User: Let's work through a minibinder against an acyl carrier protein from Streptomyces. The sequences come first.
Target, acyl carrier protein: MTTVHRDSSPDEIRAWLIERVAYYLELPADNIDPGTELAQYGLDSVYSMSIIAEIEDQLQVKIDEMAAWKYPTINALVEYAENLISEPVHSAP
Starting binder, 64 residues: SKEDIEELIKILEEAQESLDNIFKEVKEIANKNGPSEETEEILEELIKEMSKMAKAIVKLKKQL

Modelled complex:
């Protein structure tokens, strides 16, 4: 899966995030456990912020700048993103 | 050009890494001395700038 949208399911968003994390780590996607803290894989805060910026861009949501530190796993980011999608974003139709 | 875009990305990544180093140092001060209004404000400013750089990098990478 190469992109996601506001209509994407949680499983689609999770799979996309796994692919992005694997890309930054240069690891196979199979090696990425969405429940493991990203720092344990050696993903630094800068790359985590890059992933956060991609989520914001793809899902058209505004994300808390602190998200890279508040949501340290893929599962946490998926849950956060789902909550943002479920609450209306104030944007032009 | 793509070479210029790649250079801009590298500059932003290096700046982000420098800000992250400062962030870690300020966070260590806050951990040692307890959080203060001054250290919280500095940490928030650093995060805002790093976030701007991350967003700019995403936009630049889309041009490659």
């Amino acid at each position: 899966m190469t992109t996601v949208h506001r209509d994407s399911s949680p499983d689609e968003i999770r799979a996309w995030l796994i692919e992005r994390v694997a890309y930054y780590l240069e690891l196979p996607a199979d090696n990425i456990d969405p429940g493991t803290e990203l720092a344990q894989y050696g993903l630094d805060s800068v790359y985590s912020m890059s992933i956060i910026a991609e989520i914001e861009d793809q899902l058209q949501v505004k994300i808390d700048e602190m998200a890279a530190w508040k949501y340290p796993t893929i599962n946490a980011l998926v849950e956060y993103a789902e909550n943002l999608i479920s609450e209306p974003v104030h944007s032009a139709p | 050009s793509k070479e210029d875009i790649e250079e801009l990305i590298k500059i932003l990544e290096e700046a982000q890494e420098s800000l992250d180093n400062i962030f870690k140092e300020v966070k260590e001060i806050a951990n040692k001395n307890g959080p203060s209004e001054e250290t919280e404000e500095i940490l928030e400013e650093l995060i805002k700038e790093m976030s701007k750089m991350a967003k700019a990098i995403v936009k630049l990478k889309k041009q490659l």
How does this starting design sit on its target?

Reply: Two binder helices lie against the target helix that runs from about S45 to D57, and against the loop around K62 to M66. Binder helix 2 does most of the work. Its M50 rests on target V46 and M49, A54 on M49, and V58 on A53 and D57, while I47 covers E65, M66 and W69 and S51 touches E65. Two lysines add charge pairs: binder K55 with target E56, and binder K62 with target D57. From helix 1, Q16 and D20 lean on V46, and F23 reaches W69. So the surface has a greasy centre, V46 and M49, with acidic residues around it. These structures and binding effects are all computed, not measured in a laboratory.

User: Start in that greasy centre. What does M50→W do?

Reply: The swap is predicted to weaken binding, so the parent sequence stays as it is. M50 is a flexible side chain lying on target V46 and M49. With W50, the model no longer places the side chain reliably. A likely reason is size: tryptophan is much bulkier and more rigid than methionine, and may not fit the same space.

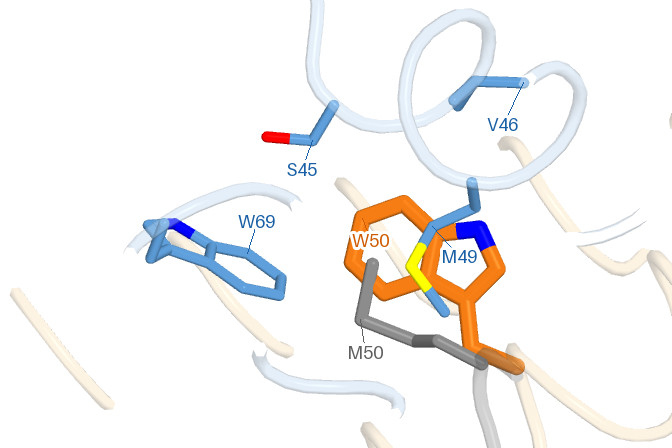
M50→W beside target S45, V46, M49 and W69, with the old side chain in gray, the new one in orange and the target in blue. These views use one predicted model apiece and draw its polar contacts as dashes; the text goes by what most predictions agree on, which may be fewer bonds.

User: Now helix 1. D20 touches V46, which is hydrophobic. How does D20→L fare?

Reply: It is strongly disfavored by the calculation, and D20 stays. The aspartate packs against target V46, but the leucine has no dependable position in the model. On paper, a greasy side chain should suit a valine, so the contacts don't explain the size of the loss. One possibility is that losing the negative charge matters here.

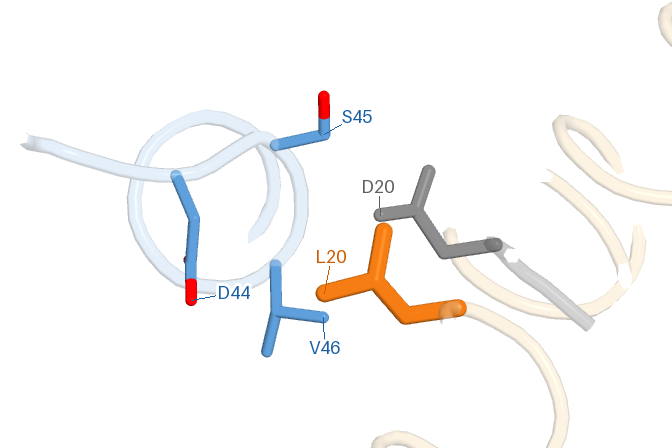
D20→L near target D44, S45 and V46.

User: The next mutant has two swaps in helix 2, I47→V and K62→E. What happens?

Reply: Predicted binding is weaker, and neither swap is kept. Before, I47 covers target E65, M66 and W69, and binder K62 pairs with target D57. Afterwards, neither new side chain is placed with confidence. K62→E puts a negative charge where a positive one faced an aspartate, which plausibly hurts. Valine is also a little smaller than isoleucine, but the pair can't tell us how the blame divides.

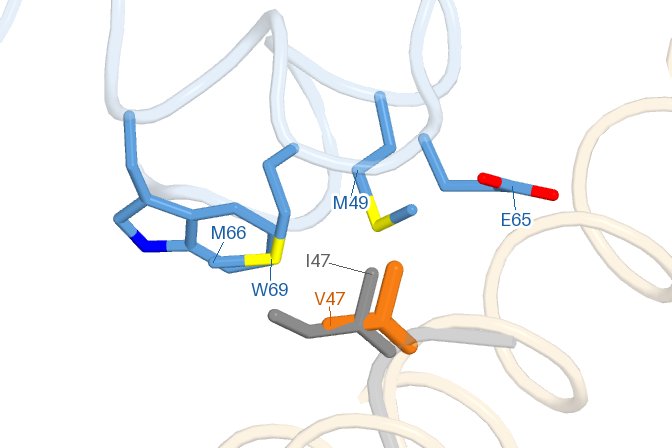
I47→V beside target M49, E65, M66 and W69.

User: Back to position 50, this time with M50→I.

Reply: This one is predicted to be beneficial, and I50 joins the parent sequence. The isoleucine keeps both of the methionine's contacts, target V46 and M49, and the neighbouring S51 now touches M49 too. Isoleucine is compact and hydrophobic, which probably suits this greasy patch; the tryptophan tried here was far larger.

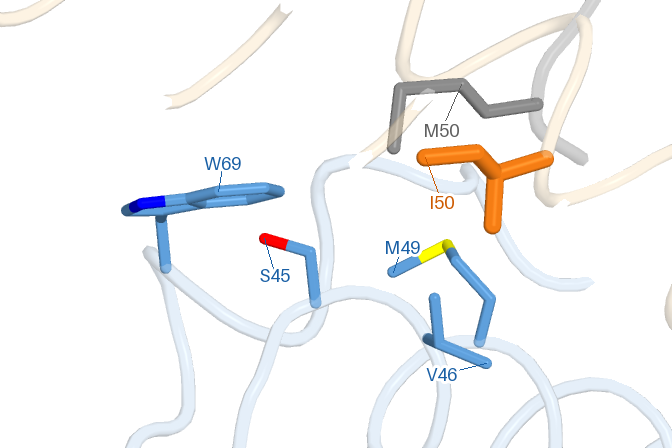
M50→I against target S45, V46, M49 and W69.

User: With I50 in place, what about D20→Q? The aspartate sits near target D44, so removing its charge sounds sensible.

Reply: Even so, the modelled interaction gets much weaker, and D20 is retained. The aspartate does sit close to a like-charged residue, D44, while packing on V46. Yet the model finds no settled position for Q20. Relief from repulsion would predict the opposite, so the contacts leave this result unexplained.

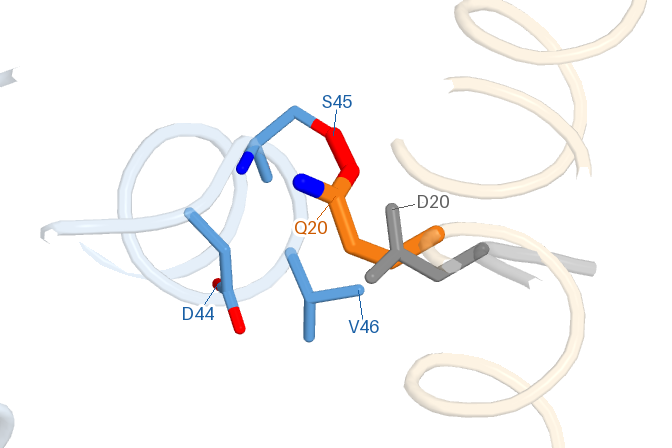
D20→Q close to target D44, S45 and V46.

User: Next is a double mutant in helix 2: E44→D together with I50→F.

Reply: The pair is predicted to be strongly deleterious, so E44 and I50 both remain. E44 packs on target M66, and I50 on V46 and M49; the model is unsure of both replacements. Phenylalanine may be too large for the space isoleucine fills, which would agree with the tryptophan result. Still, aspartate is shorter than glutamate, and its share of the damage is unknown.

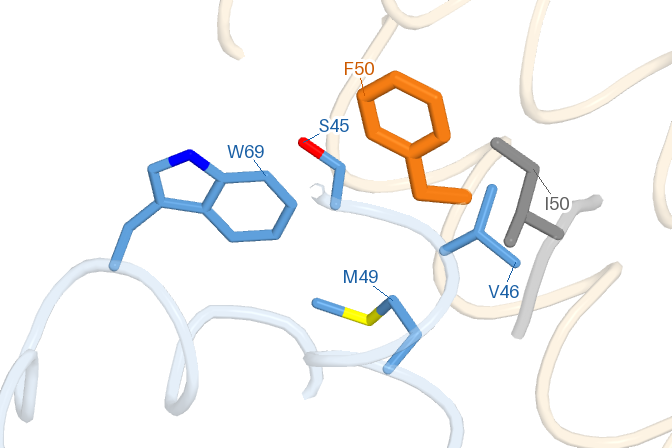
I50→F facing target S45, V46, M49 and W69.

User: F23 is a large aromatic on helix 1. What if it shrinks, F23→V?

Reply: The swap is predicted to be neutral, and F23 stays in the parent sequence. The phenylalanine makes only slight contact with target S45 and W69, and the valine keeps just a light touch on S45. With so little contact to begin with, there is probably not much to lose.

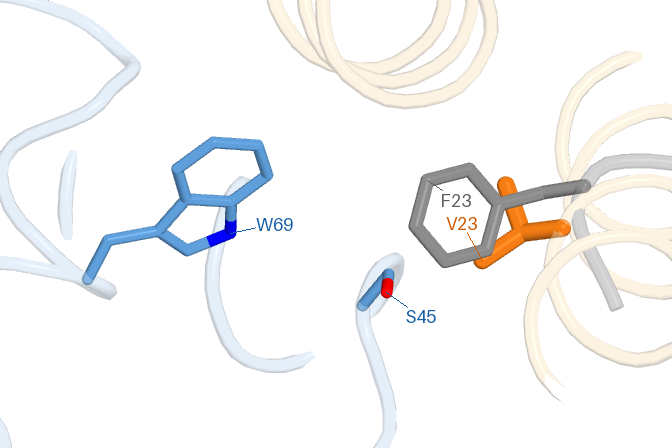
F23→V near target S45 and W69.

User: Now S18→A and D20→L together.

Reply: Predicted binding is far weaker, and the parent sequence is unchanged. S18 has no lasting contact with the target, whereas D20 packs on V46 near D44. Neither new residue gets a reliable position. D20→L alone was also strongly disfavored, in the earlier M50 background, so it could account for much of this. What S18→A contributes can't be read from the pair.

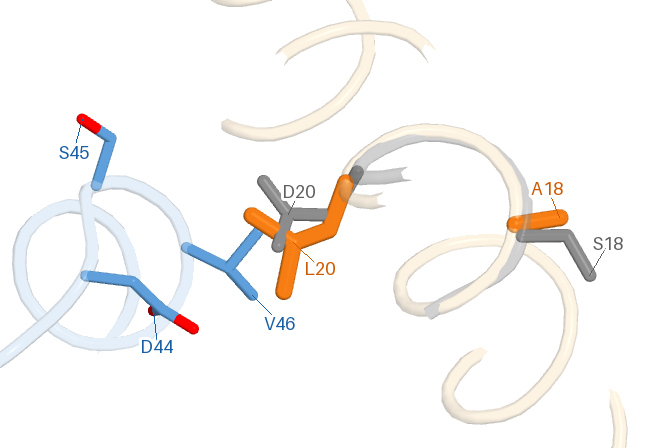
S18→A and D20→L, with target D44, S45 and V46 drawn.

User: What does K55→L do in helix 2?

Reply: It is predicted to weaken binding severely, so K55 stays. The lysine forms a salt bridge with target E56, though it also sits near the like-charged target K62. Leucine carries no charge and can't form that salt bridge, which is the likeliest reason for the loss. The model has no confident placement for it either.

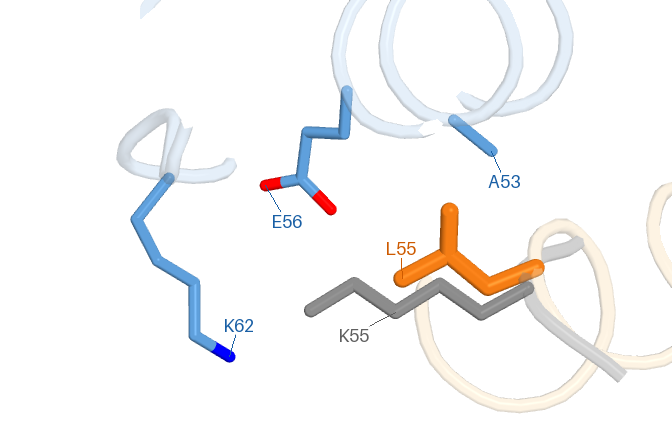
K55→L, laid onto the earlier design's pose, with target A53, E56 and K62.

User: Then A54→S with V58→I, two modest changes.

Reply: The calculation disfavors the pair, and both originals are kept. What is striking is how little the contacts change. S54 still packs on target M49, and I58 still covers A53 and D57 while adding E54. Nothing in that list explains the weaker prediction, and the two swaps aren't separated.

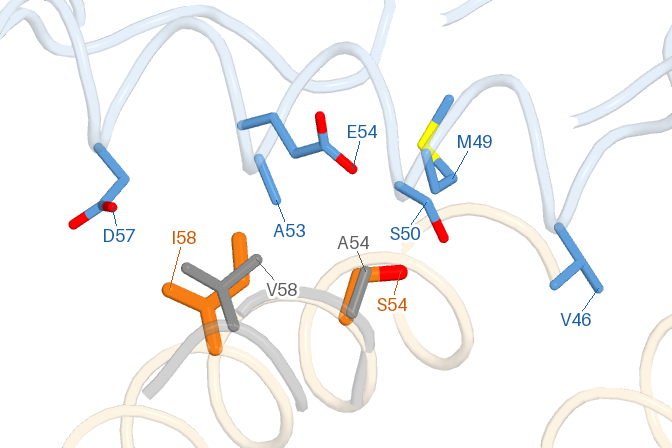
A54→S and V58→I along target V46, M49, S50, A53, E54 and D57.

User: And a big side chain at the same spot, A54→F?

Reply: The modelled interaction becomes much weaker, so A54 stays. Alanine is a small residue resting on target M49, and the model can't settle where the phenylalanine goes. The probable cause is bulk: there may be no room for a large ring at this position.

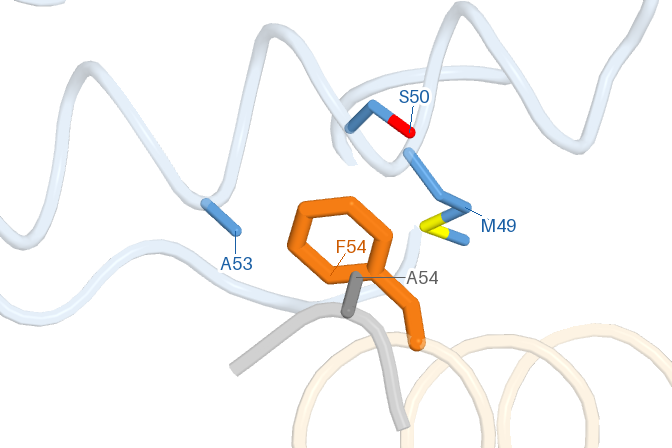
A54→F against target M49, S50 and A53.

User: Next, S51→L is combined with K55→R.

Reply: This mutant is predicted to strengthen binding by a large margin, and both swaps enter the parent sequence. S51 touches only target M49, whereas L51 packs on M49, I52 and E65. R55 keeps the salt bridge with E56, packs on target K62 despite the like charge, and hydrogen-bonds to the backbone of I63. The cost is I47's contact with M66. Larger hydrophobic cover and a retained positive charge both plausibly help, but neither swap is tested alone.

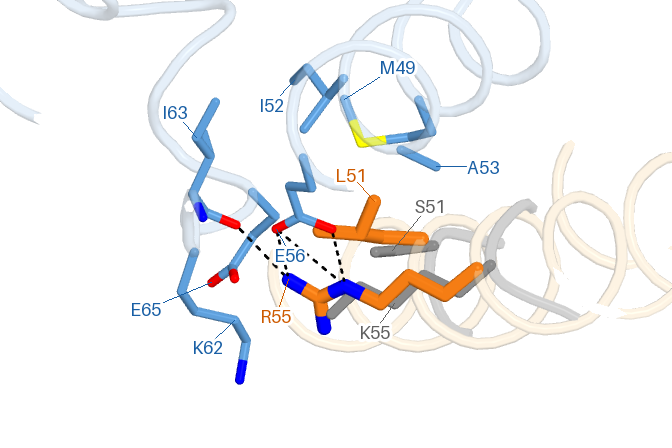
S51→L and K55→R with target M49, I52, A53, E56, K62, I63 and E65.

User: In that new background, D20→Q returns, now paired with F23→E. Does it do any better?

Reply: Yes, the pair is favored by the calculation, and both swaps are carried forward. Q20 now hydrogen-bonds to target D44 and packs on D44 and V46, where the aspartate had a like charge close by. E23 hydrogen-bonds to S45, which F23 only grazed. Polar partners for polar target residues are a reasonable explanation. D20→Q alone fared very badly before S51→L and K55→R were present, so its effect may depend on F23→E, on the changed background, or on both.

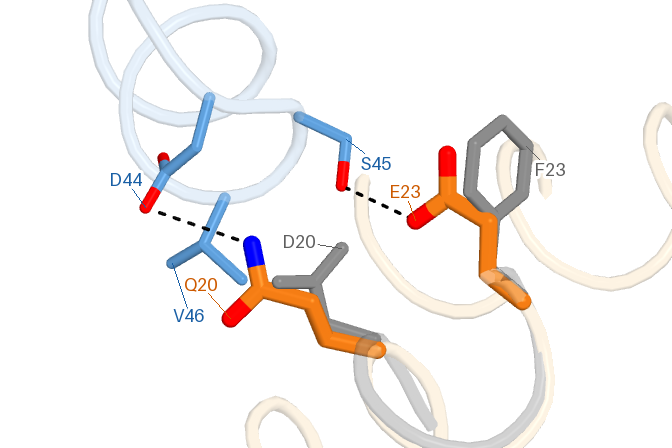
D20→Q and F23→E at target D44, S45 and V46.

User: What about two charge reversals on helix 1, E14→R and E17→R?

Reply: Together they are predicted to make no real difference, so both glutamates stay. R14, like E14, has no steady target contact. R17 gains a good deal on paper: a salt bridge with target D44, packing on V46 and Y47, and a hydrogen bond to Y47. The calculation gives no credit for these, and the contacts don't say why.

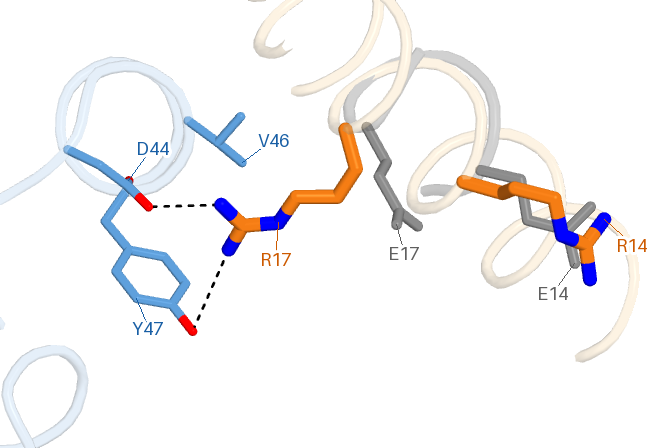
E14→R and E17→R, with target D44, V46 and Y47 shown.

User: Next, L19→D with K59→Q.

Reply: Predicted binding is essentially unchanged, and neither swap is adopted. Position 19 makes no steady target contact before or after. Q59 picks up a hydrogen bond to target D57, and I50 gains a touch on S45, but binder K62 loses its packing on D57. These small gains and losses may roughly cancel.

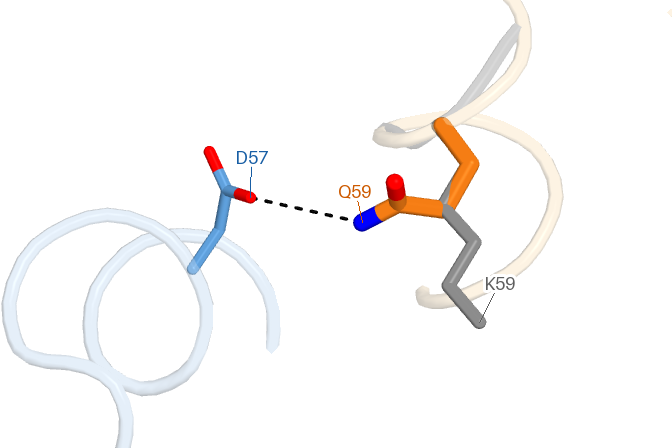
K59→Q beside target D57.

User: And E17→R again, this time with D4→A?

Reply: Again the swaps come out as neutral, and the parent sequence stands. Position 4 doesn't steadily touch the target with either residue. R17 once more forms a salt bridge with D44, packs on V46 and hydrogen-bonds to Y47, and I47 regains contact with M66. As before, the added contacts bring no predicted benefit.

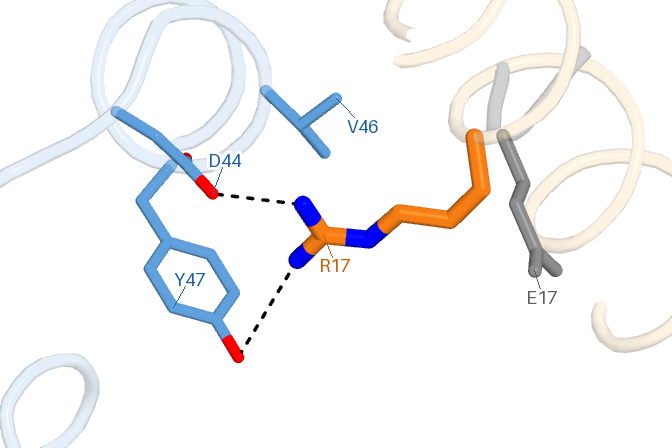
E17→R near target D44, V46 and Y47.

User: Which sequence is the best overall, then?

Reply: It is the parent sequence carrying M50→I, S51→L, K55→R, D20→Q and F23→E, predicted to bind far more strongly than the starting design. The model is confident about its interface, but whether it binds in reality is unknown.
Best design: SKEDIEELIKILEEAQESLQNIEKEVKEIANKNGPSEETEEILEELIKEILKMARAIVKLKKQL

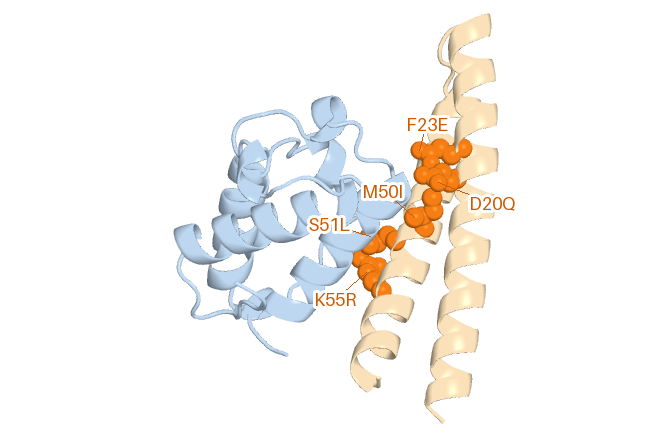
The whole complex, with the target in pale blue, the binder in pale orange and the side chains that differ from the start as orange spheres.

User: What should I remember about what this target wants from a binder?

Reply: The predictions favor a compact hydrophobic row on helix 2, set against target V46, M49 and I52. At position 50, isoleucine improves on methionine; tryptophan does worse, and so does phenylalanine, though that was tried alongside E44→D. Position 51 seems to welcome leucine, with the caveat that it arrived together with K55→R. Position 54 is best left as alanine: phenylalanine is strongly disfavored, and serine is part of a losing pair.

Around that row, the target's acids call for positive charge. Position 55 needs lysine or arginine to face E56, since leucine there is predicted to be very damaging. Binder K62 pairs with D57, and reversing its charge belongs to a mutant that weakens predicted binding.

On helix 1, the polar pair Q20 and E23 suits D44 and S45, but only as a pair in the improved background. Leucine at 20 is disfavored both times it appears, and glutamine fails there on its own in the earlier background. Finally, don't count contacts as gains by themselves: R17 reaches D44 in two mutants, and neither is predicted to bind any better.